The target is a Fis family transcriptional regulator from Zymomonas.

Target sequence: MGNIKKTTEITLPLHLGGGKVAVPEHGLADAMEAHLLYYFAVFGESLPPDGLWEHILGEVEKPLLKVALRAVGGNRIKAAKLLGINRNTLRQKCLNRHVDPDNL

Starting minibinder: MSKKERLAEELSEEFPVSLVRDALIVILHQLAEKASGEAKEIFEKEKDETMKKYKKIGKKLDKLVEEYKAA

Co-folded model of the target and the binder:
Amino acid sequence: MGNIKKTTEITLPLHLGGGKVAVPEHGLADAMEAHLLYYFAVFGESLPPDGLWEHILGEVEKPLLKVALRAVGGNRIKAAKLLGINRNTLRQKCLNRHVDPDNL
Amino acid sequence: MSKKERLAEELSEEFPVSLVRDALIVILHQLAEKASGEAKEIFEKEKDETMKKYKKIGKKLDKLVEEYKAA
């Protein structure tokens, strides 16, 4: 957090929740790396608990699916196109992440 | 399980939420900078509401870190 010195503000599209946020100078990747470095540092010489890949992907995929589907009113074809994945992949991810396109 | 192990599990559950919230805010910020008109104002409101809603997650994470280091 302390290394993000230059930020700009952006306004998000409605289908992604909307609003204005601060953007780190090098964008999303730098912000995520800083948080991960902080997290790893918490454990000192130890490592974080295993399963990190699935824990992080689950937390990223769930809100991404929800926001994309809300933006298109639950329309799976439009959501799949927006997300850049096919409909079968979208369906499987919604099932695995417990996202119901008909009850957002 | 030990206290330290239990706190590590709590951290493993809370950190991804904090990371995803911040990532979403960064994405929303980048997309919103290109918007104009009423869309821009709507996005400003949504960003502010999102930041308010998740303010407590940061405090909870900080407390867990403190407890883990003390355990």
């Amino acid at each position: 957090m302390g290394n993000i010195k230059k930020t700009t503000e952006i306004t998000l599209p409605l289908h992604l929740g909307g609003g204005k946020v601060a953007v780190p100078e090098h964008g999303l990747a730098d912000a995520m790396e800083a948080h991960l470095l902080y997290y790893f540092a918490v454990f000192g010489e130890s490592l974080p608990p295993d399963g990190l890949w699935e824990h992080i992907l689950g937390e990223v995929e769930k809100p991404l699916l929800k926001v994309a589907l809300r933006a298109v009113g639950g329309n799976r074809i439009k959501a799949a196109k927006l997300l850049g994945i096919n409909r079968n992949t979208l369906r499987q991810k919604c099932l695995n992440r417990h996202v119901d396109p008909d009850n957002l | 399980m030990s206290k330290k192990e239990r706190l590590a599990e709590e951290l493993s559950e809370e950190f991804p939420v904090s990371l995803v919230r911040d990532a979403l805010i960064v994405i929303l910020h980048q997309l919103a900078e290109k918007a104009s008109g009423e869309a821009k104002e709507i996005f400003e409101k949504e960003k502010d509401e999102t930041m308010k809603k998740y303010k407590k997650i940061g405090k909870k994470l900080d407390k867990l870190v403190e407890e883990y280091k003390a355990a």

All structures and binding effects described here come from computation, not from measurement.

What happens when the binder takes two changes at once, F15R in helix 1 and K47Y in helix 2?

Prediction: The pair ranks lower than the starting design, which remains the baseline. Neither design has a reliable placement on the target, so contacts cannot explain the drop. One change trades an aromatic ring for a positive charge and the other does the reverse, and their effects cannot be separated.

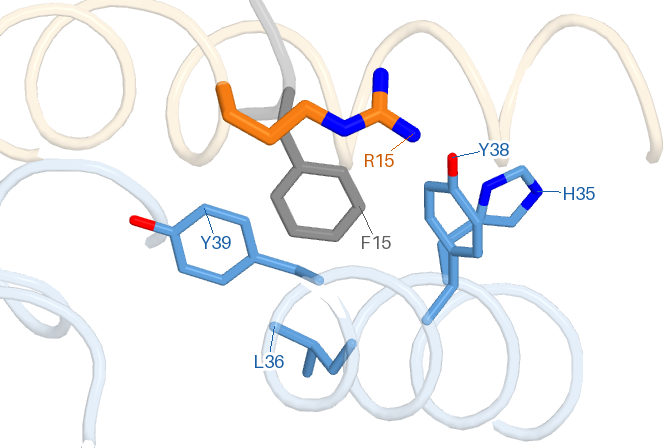
F15R is shown with the old side chain in gray, the new one in orange, and target H35, L36, Y38 and Y39 in blue. These views use one predicted model apiece and draw its polar contacts as dashes; the discussion ignores those that don't recur across predictions.

How does H29Y, a larger ring in helix 1, compare?

Prediction: It ranks about level with the baseline, and H29 stays. The binder's position is uncertain with either ring, so little can be inferred about this site.

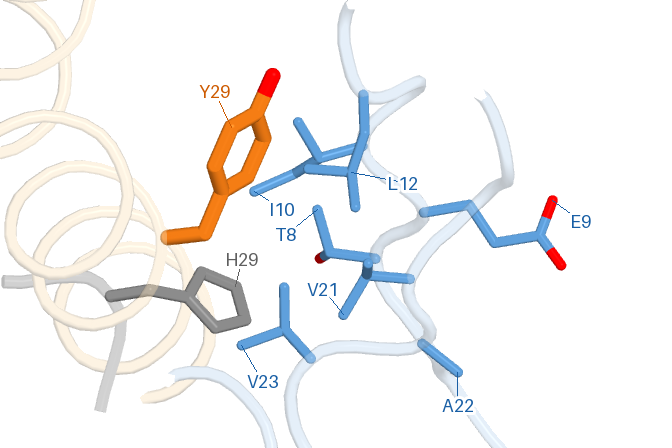
H29Y is shown with target residues including T8, I10, L12 and V23.

What about L28H, which puts a polar ring in place of a helix 1 leucine?

Prediction: The ranking hardly moves, and the change is dropped. With no dependable pose before or after, there is no contact to weigh.

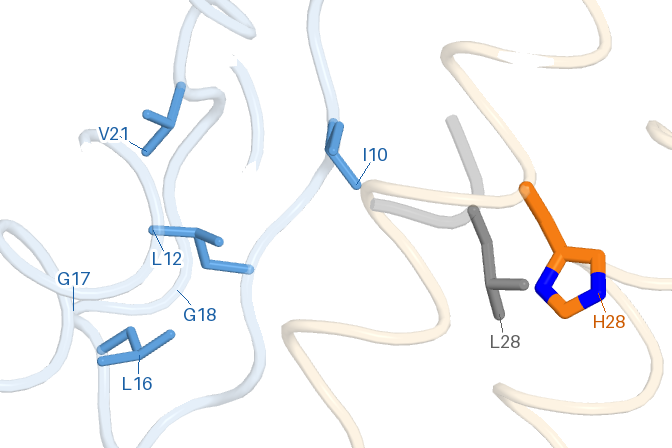
L28H appears near target I10, L12, L16 and V21.

In helix 2, what does F43N do?

Prediction: This step ranks lower, so the binder keeps F43. Asparagine offers much less nonpolar surface and is generally less comfortable in a helix. Either could matter, but both poses are too uncertain to tell.

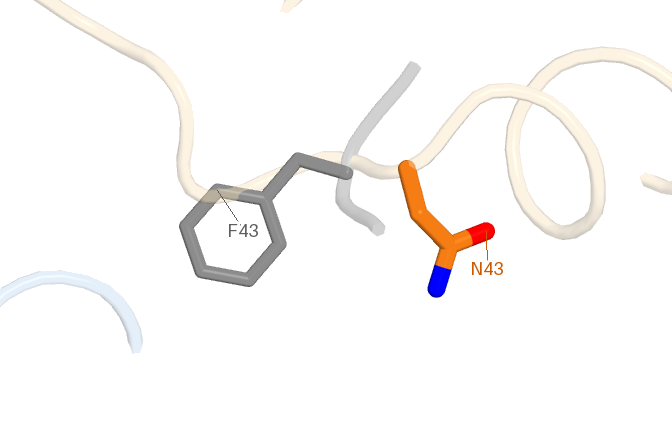
F43N is shown with the old binder laid onto the new pose and no target residue close enough to draw.

Suppose a helix 2 lysine becomes a branched hydrocarbon. How does K55I fare?

Prediction: It ranks higher and becomes the baseline. The binder now has a credible pose, in which I55 only grazes target G17. So slight a contact hardly explains the gain. Removing a flexible, charged side chain may help the binder settle, but that is an inference.

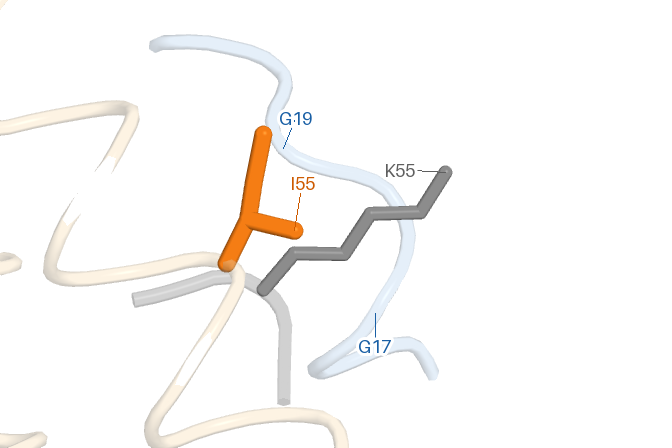
K55I is shown beside target G17 and G19.

Near the end of helix 2, what follows from Y68V?

Prediction: The design ranks lower, and Y68 is retained. In the baseline this tyrosine rests against target F43, while the valine variant has no reliable pose. Valine is probably too short to replace the contact between two aromatic side chains.

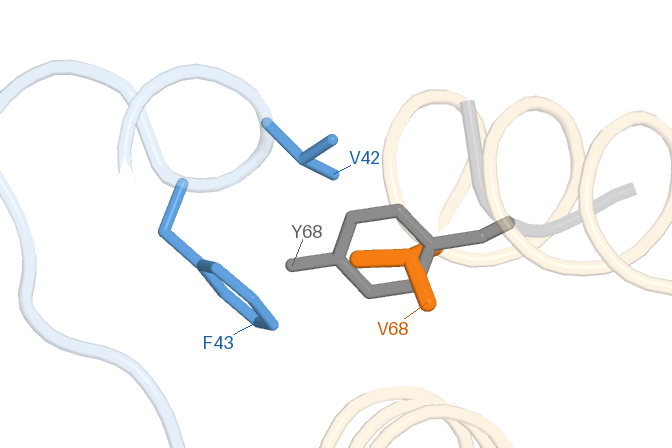
Y68V is shown with target V42 and F43.

How does helix 1 take the negative charge of I25E?

Prediction: The variant ranks lower and is set aside. Binder I25 has no consistent target partner in the baseline, yet with glutamate the pose becomes uncertain. No lost contact accounts for this, though a charge may be costly near a nonpolar part of the target.

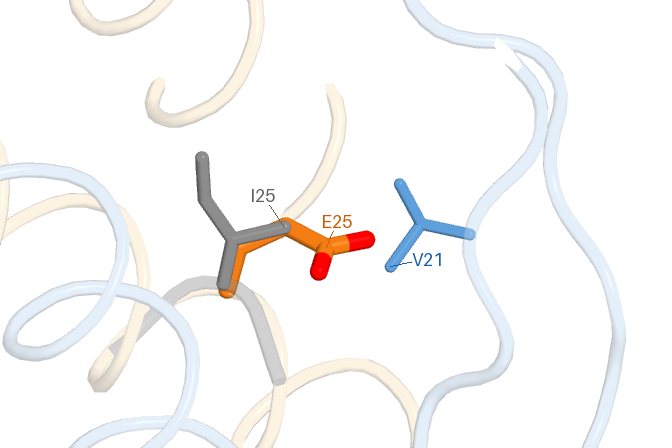
I25E appears alongside target V21.

And if helix 2 loses a negative charge through D62T?

Prediction: There is no real difference in rank, so D62 stays. The aspartate brushes target Y38, whereas threonine brushes target P13 and L14, and binder Y54 comes to rest on that proline. The rearranged contacts seem to be worth about as much as the old ones.

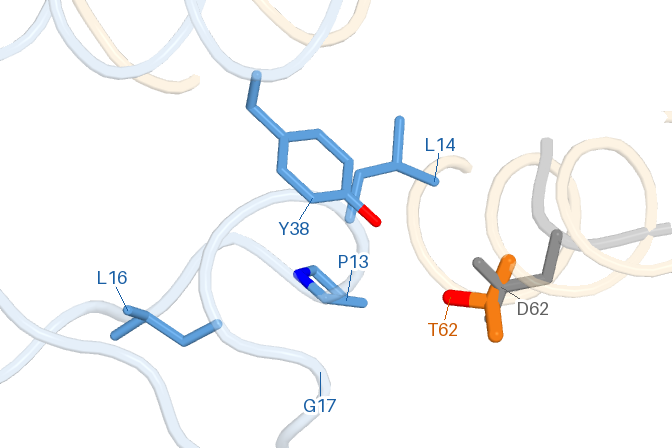
D62T is shown among target P13, L14, L16, G17 and Y38.

What does L61F, an aromatic ring at the neighboring position, do to the ranking?

Prediction: It ranks about the same and is not carried forward. Binder L61 has no stable contact, while F61 lies against target Y39. The pose moves, bringing binder F15 onto target L52 but breaking a backbone hydrogen bond between binder S12 and target H55. The gains and the loss may cancel.

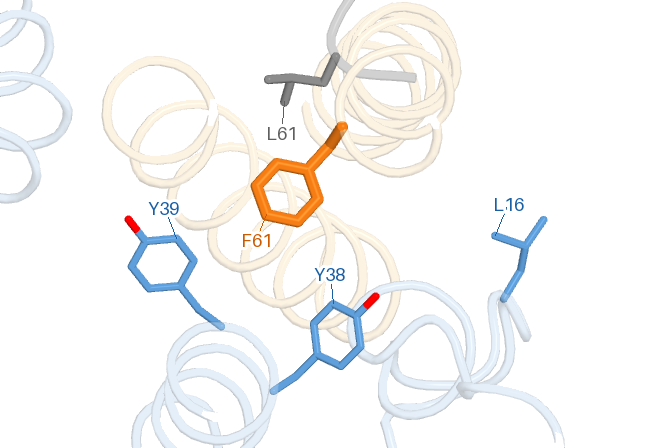
L61F is shown with target L16, Y38 and Y39.

Back in helix 1, where does S18E land?

Prediction: It ranks far lower, and the serine stays. Binder S18 forms a hydrogen bond with target H35 in the baseline, and with glutamate the binder can no longer be placed reliably. Glutamate can pair with histidine in principle, but its length and charge probably fit poorly where a small hydroxyl sits.

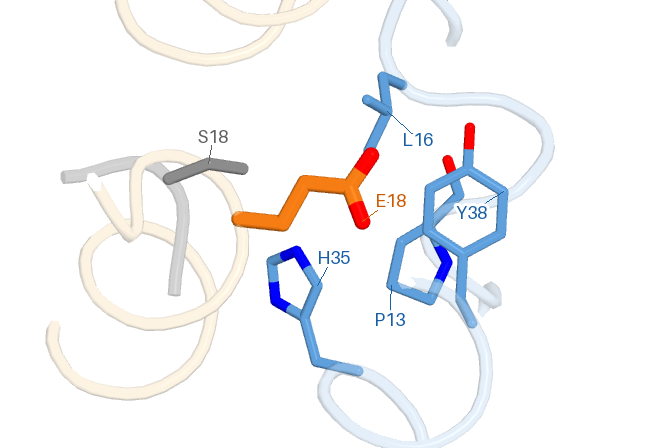
S18E is shown with the variant laid onto the earlier design's pose, near target P13, L16, H35 and Y38.

What is the effect of Y54F, which removes a hydroxyl from helix 2?

Prediction: The rank is essentially unchanged, and Y54 remains. Tyrosine makes glancing contact with target L16 and H35, while phenylalanine leans on target P13 in a shifted pose. The hydroxyl appears to give no net advantage in this baseline.

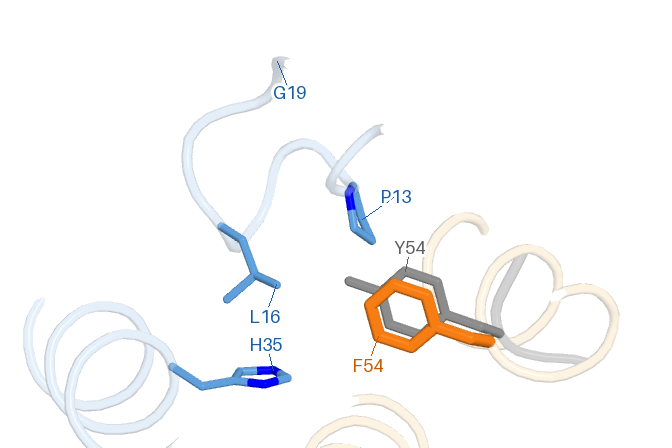
Y54F appears with target P13, L16, G19 and H35.

One turn along helix 2, how does G58S compare?

Prediction: The two designs rank about equally, so G58 is kept. Neither residue holds a contact with the target. The pose adjusts and binder Y54 settles against target H35, with no evident benefit.

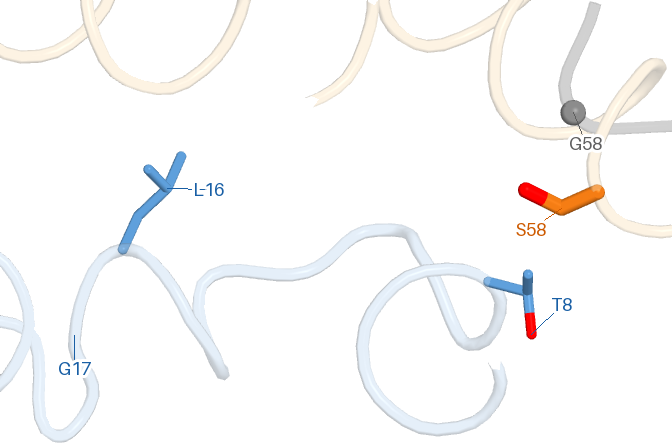
G58S is shown with target T8, L16 and G17.

What comes of D22L, which swaps a helix 1 acid for a nonpolar side chain?

Prediction: This step ranks higher, and D22L joins K55I in the baseline. Binder D22 lies against target H35 and forms a hydrogen bond with it. Leucine gives up that bond but still meets the histidine, and adds target L12 and A31.

As the pose shifts, binder F15 reaches target L16, binder I25 meets target L12, and binder H29 forms a hydrogen bond with the backbone of target T8. This largely nonpolar patch seems to reward broader packing more than the original polar contact.

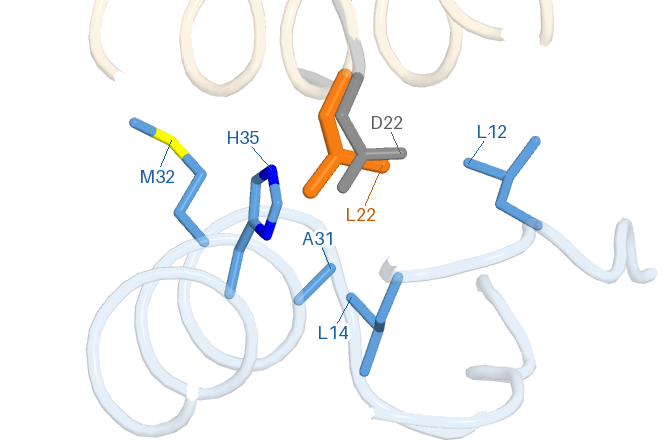
D22L is shown among target L12, L14, A31, M32 and H35.

What happens with F15L, which keeps this helix 1 position nonpolar but removes its ring?

Prediction: The design ranks far lower, so F15 stays. The ring nestles among target L16, H35, L36 and Y39, and with leucine no trustworthy pose remains. Being hydrophobic is apparently not enough here: a broad, flat side chain may be needed to span these partners. The earlier drop with F15R is consistent with this, although that step also includes K47Y.

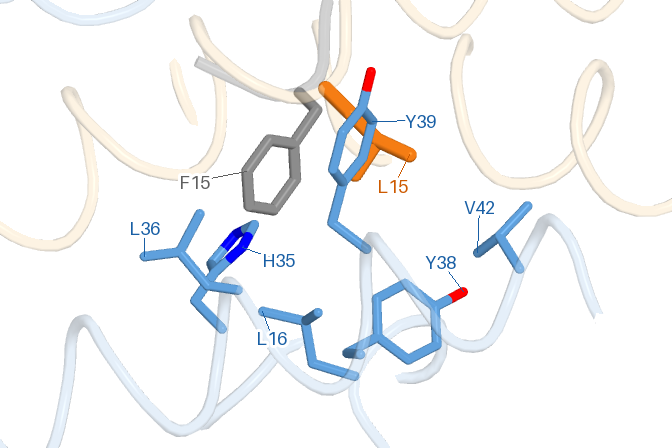
F15L is shown with target L16, H35, L36, Y38, Y39 and V42.

How does V20A, a smaller side chain in helix 1, turn out?

Prediction: It ranks higher and is carried into the baseline. Valine contacts target E59, while alanine contacts both E59 and V60, and binder F15 gains target L52. A smaller residue reaching more of the target suggests that the helix can sit closer. Alanine's strong preference for helices may also help.

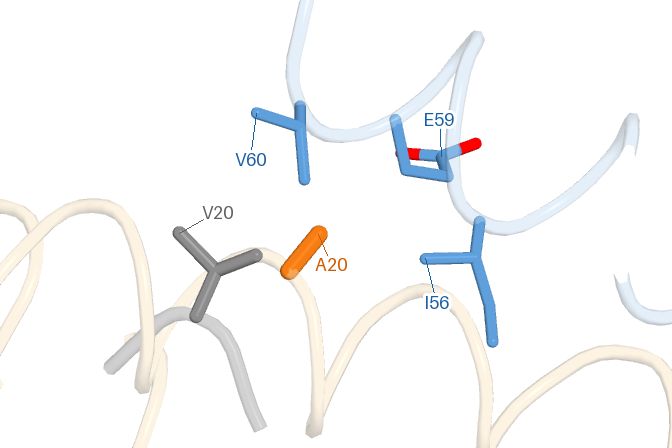
V20A appears beside target I56, E59 and V60.

What is the result of combining L28Y in helix 1 with L61A in helix 2?

Prediction: Together they rank higher, and both enter the baseline. Binder Y28 rests on target V67, as the leucine does. Binder L61 by now presses against target L16, whereas A61 only skims target H15 and L16.

Elsewhere, binder L11 gains target Y39, binder L24 gains target V60, and binder I27 moves from target L28 to L64. The benefit may lie in this repacking along helix 1, but neither change can be credited alone.

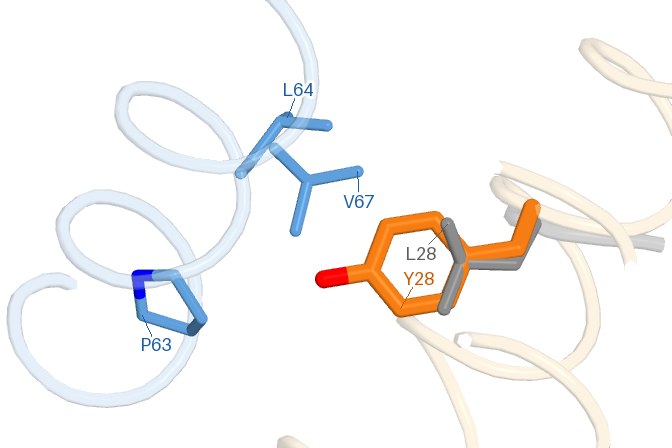
L28Y is shown with target P63, L64 and V67.

Returning to binder position 20 in helix 1, what does A20L do?

Prediction: It ranks far lower, and A20 is retained. Leucine meets the same target residues, E59 and V60, but binder R21 loses its salt bridge to that glutamate. Binder L11 and L24 also part from target Y39 and V60 respectively, although binder I27 regains target L28. Since alanine outranks both valine and leucine, bulk here probably props the helix away from its other partners.

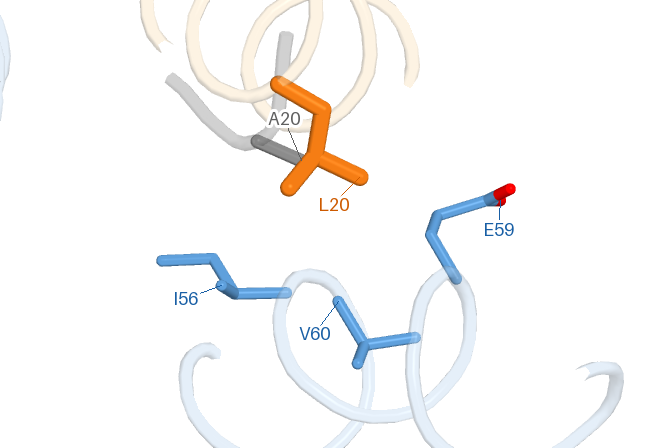
A20L is shown against target I56, E59 and V60.

The best design overall carries V20A, D22L, L28Y, K55I and L61A. It ranks far higher than the start and has a confidently predicted interface.

Final sequence: MSKKERLAEELSEEFPVSLARLALIVIYHQLAEKASGEAKEIFEKEKDETMKKYIKIGKKADKLVEEYKAA

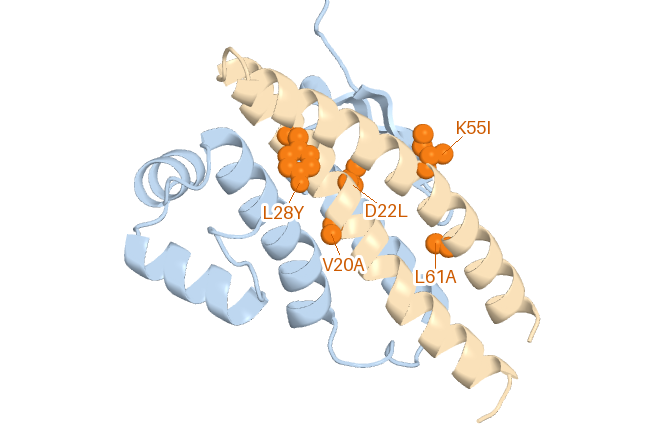
The whole final complex is shown with the target in pale blue, the binder in pale orange, and the side chains that differ from the start as orange spheres.

Against this target, the predictions favor a long, mostly nonpolar face on binder helix 1. They call for an aromatic ring at position 15, where phenylalanine sits among target L16, H35, L36, Y39 and L52. They prefer leucine to aspartate at 22, beside target L12, A31 and H35, and a small alanine at 20, facing target E59 and V60. Binder L19, A23, L24 and I27 extend this face in the model, though no step tests them.

Polar contacts accompany the packing. In the final pose, binder S18 forms a hydrogen bond with target H15, binder H29 bonds to the backbone of target T8, and binder R21 and E46 form salt bridges with target E59 and R70 respectively.

On helix 2, the predictions favor keeping the rings of binder Y68, against target V42 and F43, and binder F43, which ends up against target V67, A71 and L82. They also favor isoleucine over lysine at binder position 55, for reasons the contacts leave unclear, and binder Y28 and A61 taken together.

The changes to avoid, for predicted binding, are bulk at binder position 20, glutamate at 18 or 25, and smaller, nonaromatic replacements at 15, 43 or 68.